# Side-chain replacements in a minibinder against a Streptomyces DUF6891 protein

The surface covered on the target, a DUF6891 domain-containing protein from Streptomyces, combined a helical stretch with neighbouring strands and loops, mixing nonpolar and charged side chains with several glycines. The binder was a helical miniprotein of 67 residues.

Target sequence: MRSSERLWLQRLDEQETWAGPTDPDRLEQAFAALEDDGIVAREDFSCCRGCGMTEIGAEADGRPGVRGFVFFHHQGTRGAAQGYGLSLYYGGFDGSEETTKAVGHEVVAALAAAGLSAQWDGDPGKAIDVAPLETRKRLVG

Starting binder: SILEEFERIIDEKDNAEAYNFYMGSFPKLRRTVSPEEFERIVRVVAEKFKARGNTQAYRNIMMILED

The predicted pose of the binder on its target:
Amino acid sequence: MRSSERLWLQRLDEQETWAGPTDPDRLEQAFAALEDDGIVAREDFSCCRGCGMTEIGAEADGRPGVRGFVFFHHQGTRGAAQGYGLSLYYGGFDGSEETTKAVGHEVVAALAAAGLSAQWDGDPGKAIDVAPLETRKRLVG
Amino acid sequence: SILEEFERIIDEKDNAEAYNFYMGSFPKLRRTVSPEEFERIVRVVAEKFKARGNTQAYRNIMMILED
């Protein structure tokens, strides 16, 4: 009735103002944290893995203190929208295994801190998979 | 040639310096030469790192050629 409807609408308004991030928001938060820590982080970057690997070095653009990178490409975005999760590609800018492993661990930690589940066995030759990933366009309203 | 010049870089630099040079150069190289020539150069550079025991650099560079 009006009392219960009013309370429900009030809760929705509070939830919308306080509403927690969606999974795309969590991903953006993780990428922002990585950027602050010297890891170039790019969402929906380039058309494919090869193109992304070719172009990602330019994103550092001479910035001091950048150690590595992480990105996913347009095809990855499409896969996530279809419910297949998301693969992240990463590495150290010095090309070393040690730095690439460190970047991988930092990426996994940033995802976990943002509330996402990452799947990676620590092998620097393997992508980091984010699954499950809920790709919502809007909140309930 | 562009390939000969690129091959000398790895002989004159340590692994990290050489890797940074190549990765920073590949975007412009890709726009400057044919796709076939770009692939040839990328493969030669990757094999140079492999020959020096730098498997991770080899993998990263070879990923450039993946779809």
């Amino acid at each position: 009735m009006r009392s219960s409807e009013r309370l429900w609408l009030q809760r929705l308004d509070e939830q919308e103002t306080w509403a927690g991030p969606t999974d795309p928001d969590r991903l953006e938060q993780a990428f922002a944290a990585l950027e602050d820590d010297g890891i170039v982080a790019r969402e929906d970057f380039s058309c494919c893995r090869g193109c992304g690997m070719t172009e990602i070095g330019a994103e550092a653009d001479g910035r001091p203190g950048v150690r590595g990178f992480v990105f996913f490409h347009h095809q990855g975005t499409r896969g996530a929208a279809q419910g297949y999760g998301l693969s992240l590609y990463y590495g150290g800018f010095d090309g070393s295994e040690e730095t690439t492993k460190a970047v991988g661990h930092e990426v996994v930690a940033a995802l976990a801190a943002a509330g996402l589940s990452a799947q990676w066995d620590g092998d620097p030759g393997k992508a980091i998979d984010v699954a499950p990933l809920e790709t919502r366009k809007r909140l309930v309203g | 040639s562009i390939l000969e010049e690129f091959e000398r870089i790895i002989d004159e630099k340590d692994n990290a310096e050489a890797y940074n040079f190549y990765m920073g150069s590949f975007p412009k190289l890709r726009r400057t030469v044919s796709p076939e020539e770009f692939e040839r150069i990328v493969r030669v550079v990757a094999e140079k790192f492999k020959a020096r025991g730098n498997t991770q650099a080899y993998r990263n560079i070879m990923m450039i050629l993946e779809d």

All structures and binding outcomes here came from computation rather than measurement. Each variant was made from, and compared with, the best design so far, called the current lead.

## I64→N

For the I64→N variant, predicted affinity declined. Neither it nor the starting design could be placed reliably on the target, so contacts offered no explanation. Losing a hydrophobic side chain may have unsettled the binder's helix 4. Isoleucine stayed.

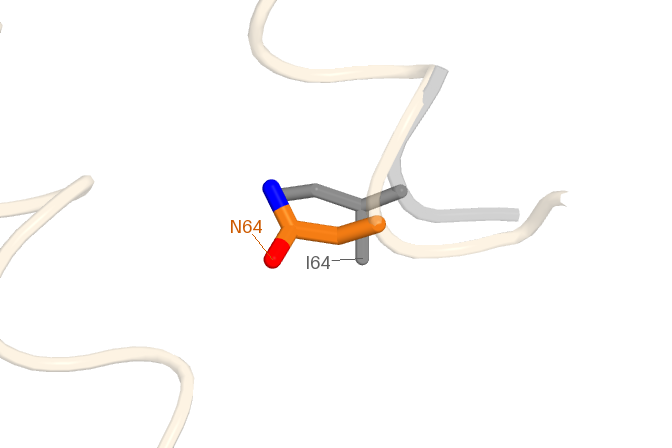
I64→N, with the old side chain in gray and the new in orange; target residues, blue elsewhere, are too distant to appear. Here and below, any dashes link polar atoms that lie close in one sampled model; the text goes by what most predictions agree on, which may be fewer bonds.

## M23→R

Introducing M23→R in helix 2 gave looser predicted binding. A flexible nonpolar side chain became a charged one, but the docking remained too uncertain to show what that disturbed. Methionine was retained.

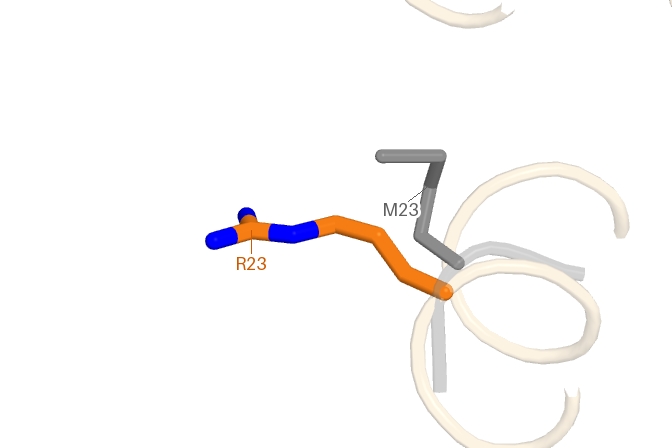
M23→R, with no target residue near enough to draw.

## N60→D

With N60→D in place, modelled binding was weaker than for the current lead, still the starting design. The replacement added negative charge to helix 4 with little change in size. Again there was no dependable complex to interpret, and it was dropped.

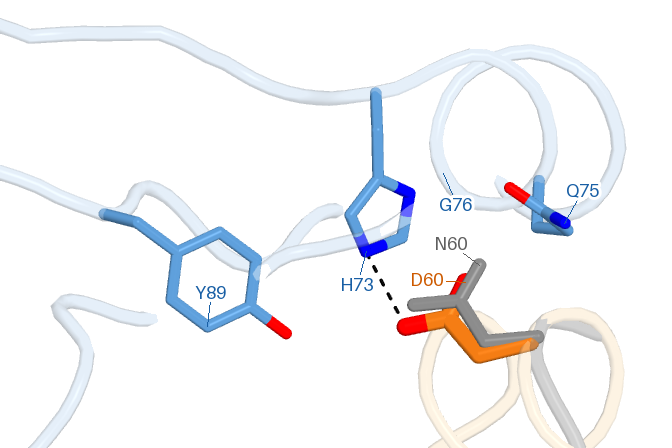
N60→D, with the old binder overlaid on the new pose near target H73, Q75, G76 and Y89.

## P27→N

Compared with the current lead, the binder carrying P27→N showed a predicted gain in affinity. A credible pose emerged, in which N27 on helix 2 hydrogen-bonded to target T54. Asparagine offers a polar amide and a backbone NH that proline lacks, and either may have helped in this background. It was carried forward.

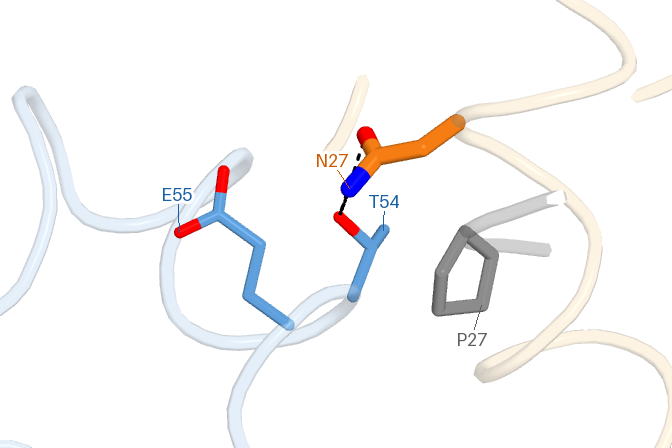
P27→N beside target T54 and E55.

## N60→Q

With N60→Q, the modelled complex seemed far more tightly bound, and this variant became the lead. On helix 4, N60 had rested against target M53, whereas the longer glutamine only grazed target M53, Y90, T100 and P124.

Elsewhere, binder N27 exchanged its hydrogen bond to target T54 for one between their backbones and settled against target E55, while binder R30 met target T54. Binder M23 left target M53, and binder A57 lost its backbone bond to target G95. The extra methylene may have reseated the binder, though no single contact explained so large a gain.

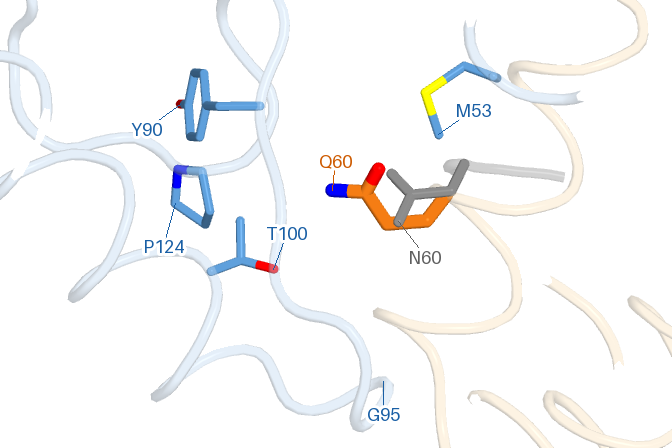
N60→Q among target M53, Y90, G95, T100 and P124.

## N20→R

The affinity prediction for N20→R was an improvement over the current lead. N20, on helix 2, had only brushed target F93; arginine hydrogen-bonded to the backbone of target V66, probably because its length brought a donor within reach. Binder M23 also gained packing against target F93, and binder F26 against target T54. R20 was kept.

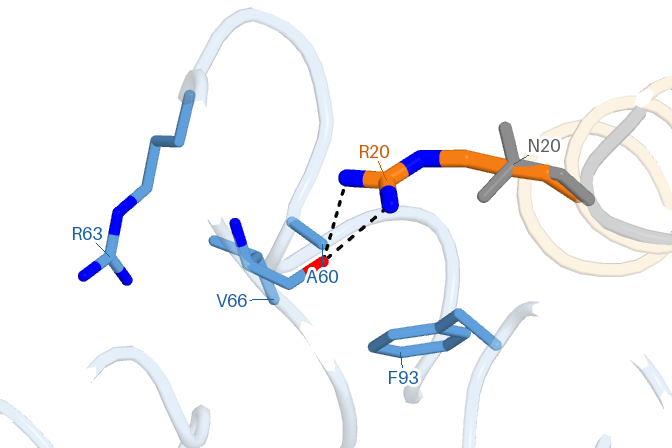
N20→R with target A60, R63, V66 and F93.

## G24→Q, N27→P, E39→R and Q56→L

For the variant combining G24→Q, N27→P, E39→R and Q56→L, predicted affinity held steady, and the lead was unchanged. On helix 2, Q24 skimmed target G57, much as glycine had. P27 gave up the backbone bond but lay against target T54, E55 and A58, so proline was tolerable in this company. On helix 4, leucine traded glutamine's contact with target S96 for target T100 and P124, keeping E97. Position 39, on helix 3, made no lasting contact. Binder F26 and R30 lost some packing, so gains and losses may have cancelled.

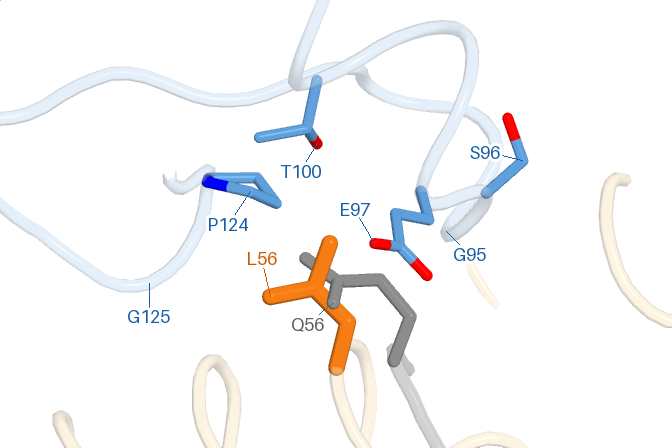
Q56→L near target S96, E97, T100 and P124.

## F38→E

Introducing F38→E gave much looser predicted binding, and it was discarded. F38 on helix 3 had made only glancing contact with target T54, and glutamate made no stable contact. Despite some new packing elsewhere, binder N27 lost its backbone bond to target T54 and binder R30 its packing on target E55. The ring plausibly supported the binder's own core, where a charge would be costly.

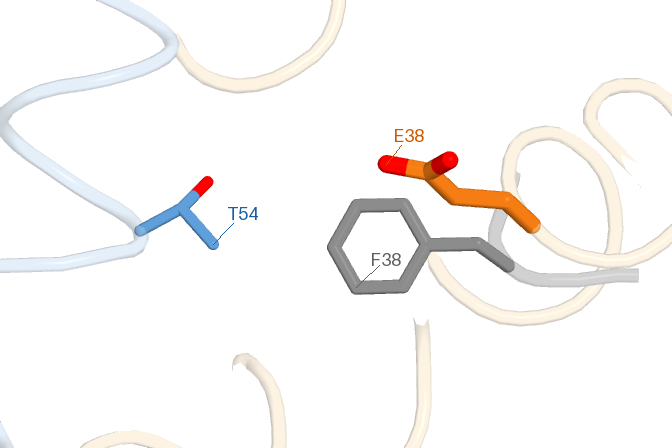
F38→E with target T54.

## E39→R, R52→K, N54→R and I64→M

With E39→R, R52→K, N54→R and I64→M in place, computed binding was stronger than for the current lead, and all four were carried forward. Positions 39 and 52 on helix 3 had no persistent target contact before or after. In the binder's loop, R54 hydrogen-bonded to the backbone of target D94, where asparagine had bonded to that of G95. M64, like isoleucine, lay against target M53 and T54.

Binder M23, Q56 and A57 gained packing on target F69, T100 and G95, respectively, while target T54 lost its packing with binder F26 and its backbone bond to binder N27. No one replacement could be given the credit.

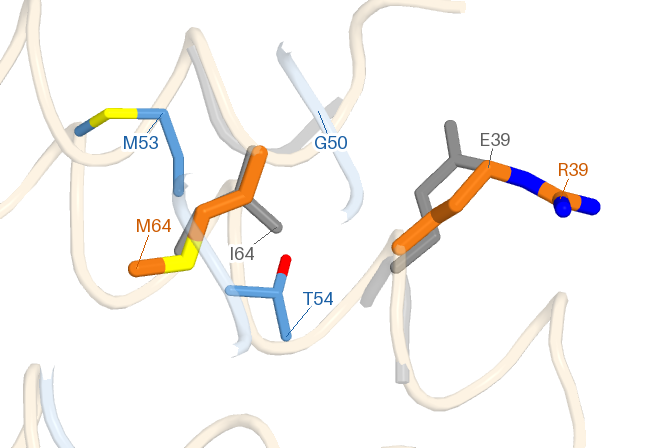
I64→M and E39→R, with target G50, M53 and T54.

## N27→H

Relative to the current lead, the binder carrying N27→H showed essentially no change in predicted affinity. Histidine kept asparagine's contacts with target T54 and E55 and added target A58. This helix 2 site apparently had room for a ring but gained little from it, so N27 remained.

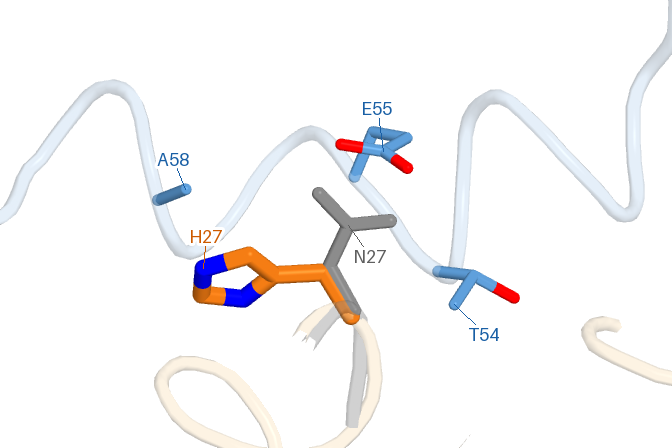
N27→H beside target T54, E55 and A58.

## R30→W

With R30→W, the predicted complex seemed more loosely bound. From helix 2, arginine had lain across target T54 and E55 and formed a salt bridge with the latter. Tryptophan kept only the T54 contact, while binder N27 exchanged packing on that threonine for a backbone bond. Losing the charge pair was the likely cost, and R30 stayed.

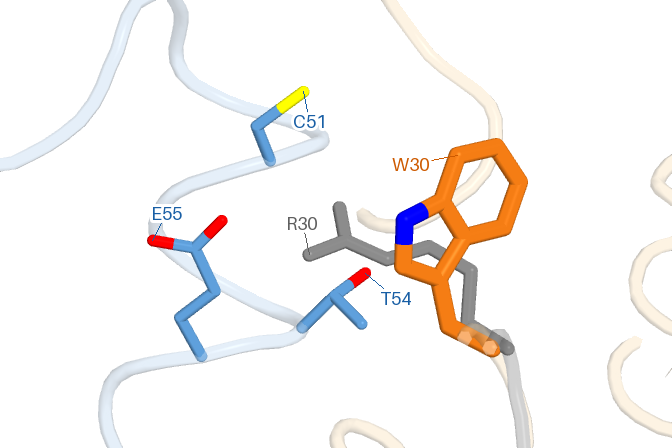
R30→W with target C51, T54 and E55.

## M23→F

The affinity prediction for M23→F was a steep decline from the current lead. Methionine on helix 2 had nestled against target F69 and F93; with phenylalanine, the binder no longer docked convincingly. A rigid ring probably could not fit where a flexible chain had, even among aromatic neighbours. The variant was set aside.

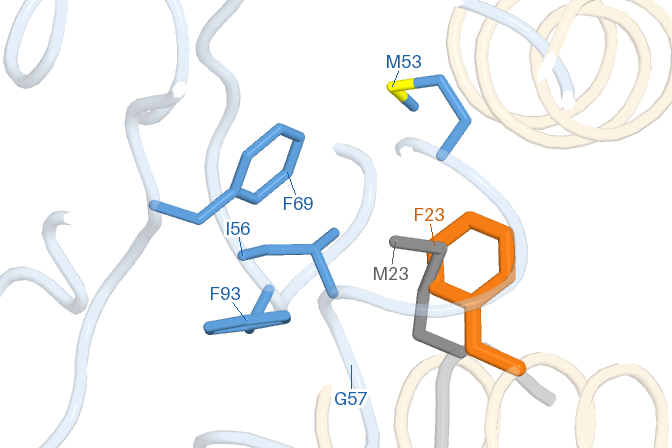
M23→F overlaid on the earlier pose, among target M53, I56, G57, F69 and F93.

## M23→K, N27→Q, R30→K and A57→L

For the variant with M23→K, N27→Q, R30→K and A57→L, predicted affinity fell sharply, and none was kept. No reliable pose remained. Judging from the lead, K23 would have brought charge against target F69 and F93, while Q27 and K30 altered the side chains facing target T54 and E55. On helix 4, leucine may have crowded target G95, whose backbone had bonded to that of binder A57. These effects could not be separated.

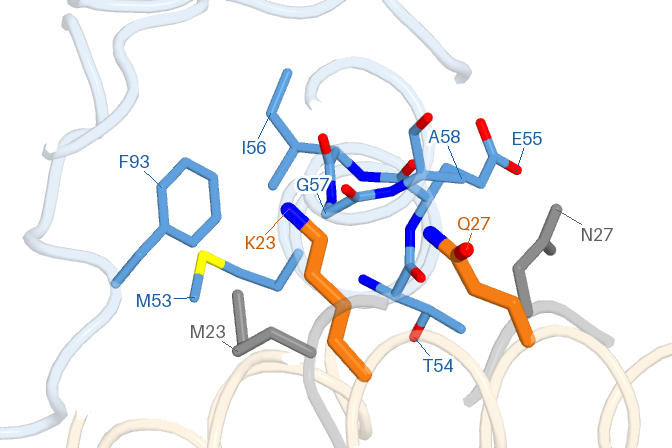
M23→K and N27→Q overlaid on the earlier pose, near target M53, T54, E55 and F93.

## R30→H, R54→E, Q56→L and M64→F

Introducing R30→H, R54→E, Q56→L and M64→F gave far looser modelled binding, so the lead stood. H30 on helix 2 and E54 in the loop both disengaged, forfeiting the salt bridge to target E55 and the bond to target D94. On helix 4, L56 touched target E97, T100 and P124, and F64 still met target M53 and T54, but binder A57 lost its bond to target G95. Removing two arginines and adding a carboxylate probably suited this acidic surface poorly, though no replacement was isolated.

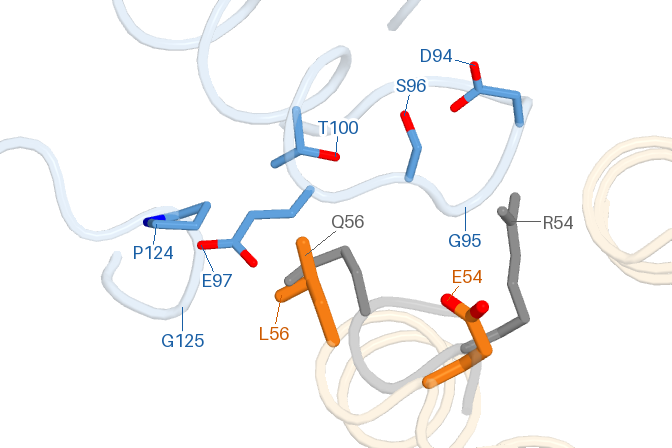
Q56→L and R54→E near target D94, G95, E97, T100 and P124.

## A16→Y

With A16→Y in place, predicted binding was far weaker than for the current lead. Alanine on helix 2 had sat against target D94, and the tyrosine variant could not be placed with confidence. That close approach likely left no room for a large ring. Alanine was retained.

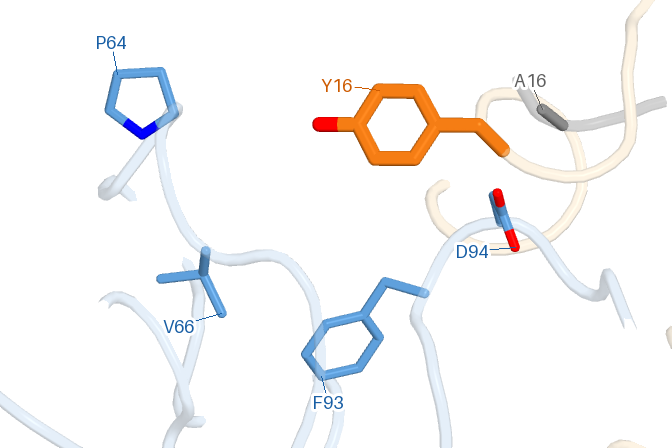
A16→Y overlaid on the earlier pose, beside target P64, V66, F93 and D94.

## Y19→W, F26→S, R54→T and M63→S

Against the current lead, the binder carrying Y19→W, F26→S, R54→T and M63→S showed a large loss of predicted affinity and was not adopted. Its placement became uncertain. On helix 2, Y19 had covered target F93, D94 and G95, and F26 had grazed target T54. The loop's R54 had bonded to target D94, and M63 on helix 4 had leaned on target R49 and M53. Enlarging one side chain and shortening three could have spoiled the fit in several places.

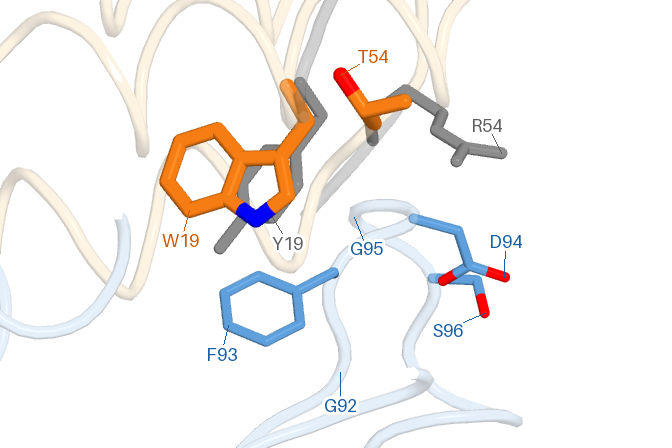
Y19→W and R54→T with target G92, F93, D94, G95 and S96.

## The design with N20→R, P27→N, E39→R, R52→K, N54→R, N60→Q and I64→M

The best design overall carried these seven replacements. It was predicted to bind far better than the start, with a confidently modelled interface.

Final binder: SILEEFERIIDEKDNAEAYRFYMGSFNKLRRTVSPEEFRRIVRVVAEKFKAKGRTQAYRQIMMMLED

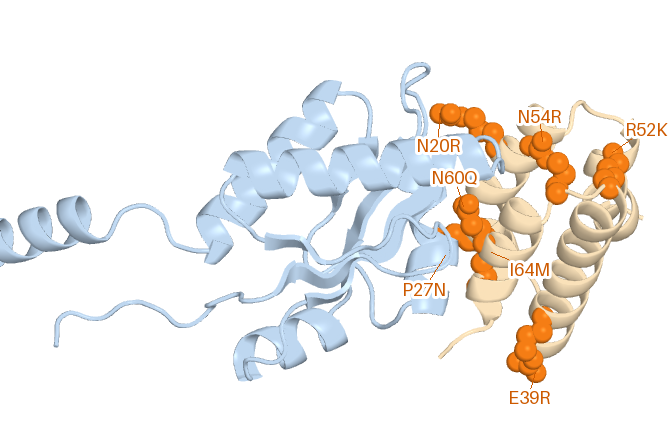
The final complex, with the target in pale blue, the binder in pale orange and the replaced side chains as orange spheres.

The predictions favored an interface carried by binder helices 2 and 4. Around target F69 and the F93–G95 loop, they favored small residues at binder positions 16 and 57, tyrosine at 19 and flexible, nonpolar methionine at 23. Arginines suited the polar sites: binder R20 reached the backbone of target R63 and V66, binder R54 that of target D94, and binder R30 paired with target E55. Glutamine was preferred at binder position 60, where it finally met target M53 and hydrogen-bonded to target T100. Binder M63 and M64 also covered target M53, and binder E66, never varied, paired with target R49. Evidence for binder positions 19, 54, 57 and 63 came only from combined replacements, while position 27 allowed some latitude.

The changes to avoid in the binder, by these predictions, were bulky rings at 16 or 23, charge at 23, acidic residues at 38 or 60, asparagine at 64, and loss of the arginine at 30.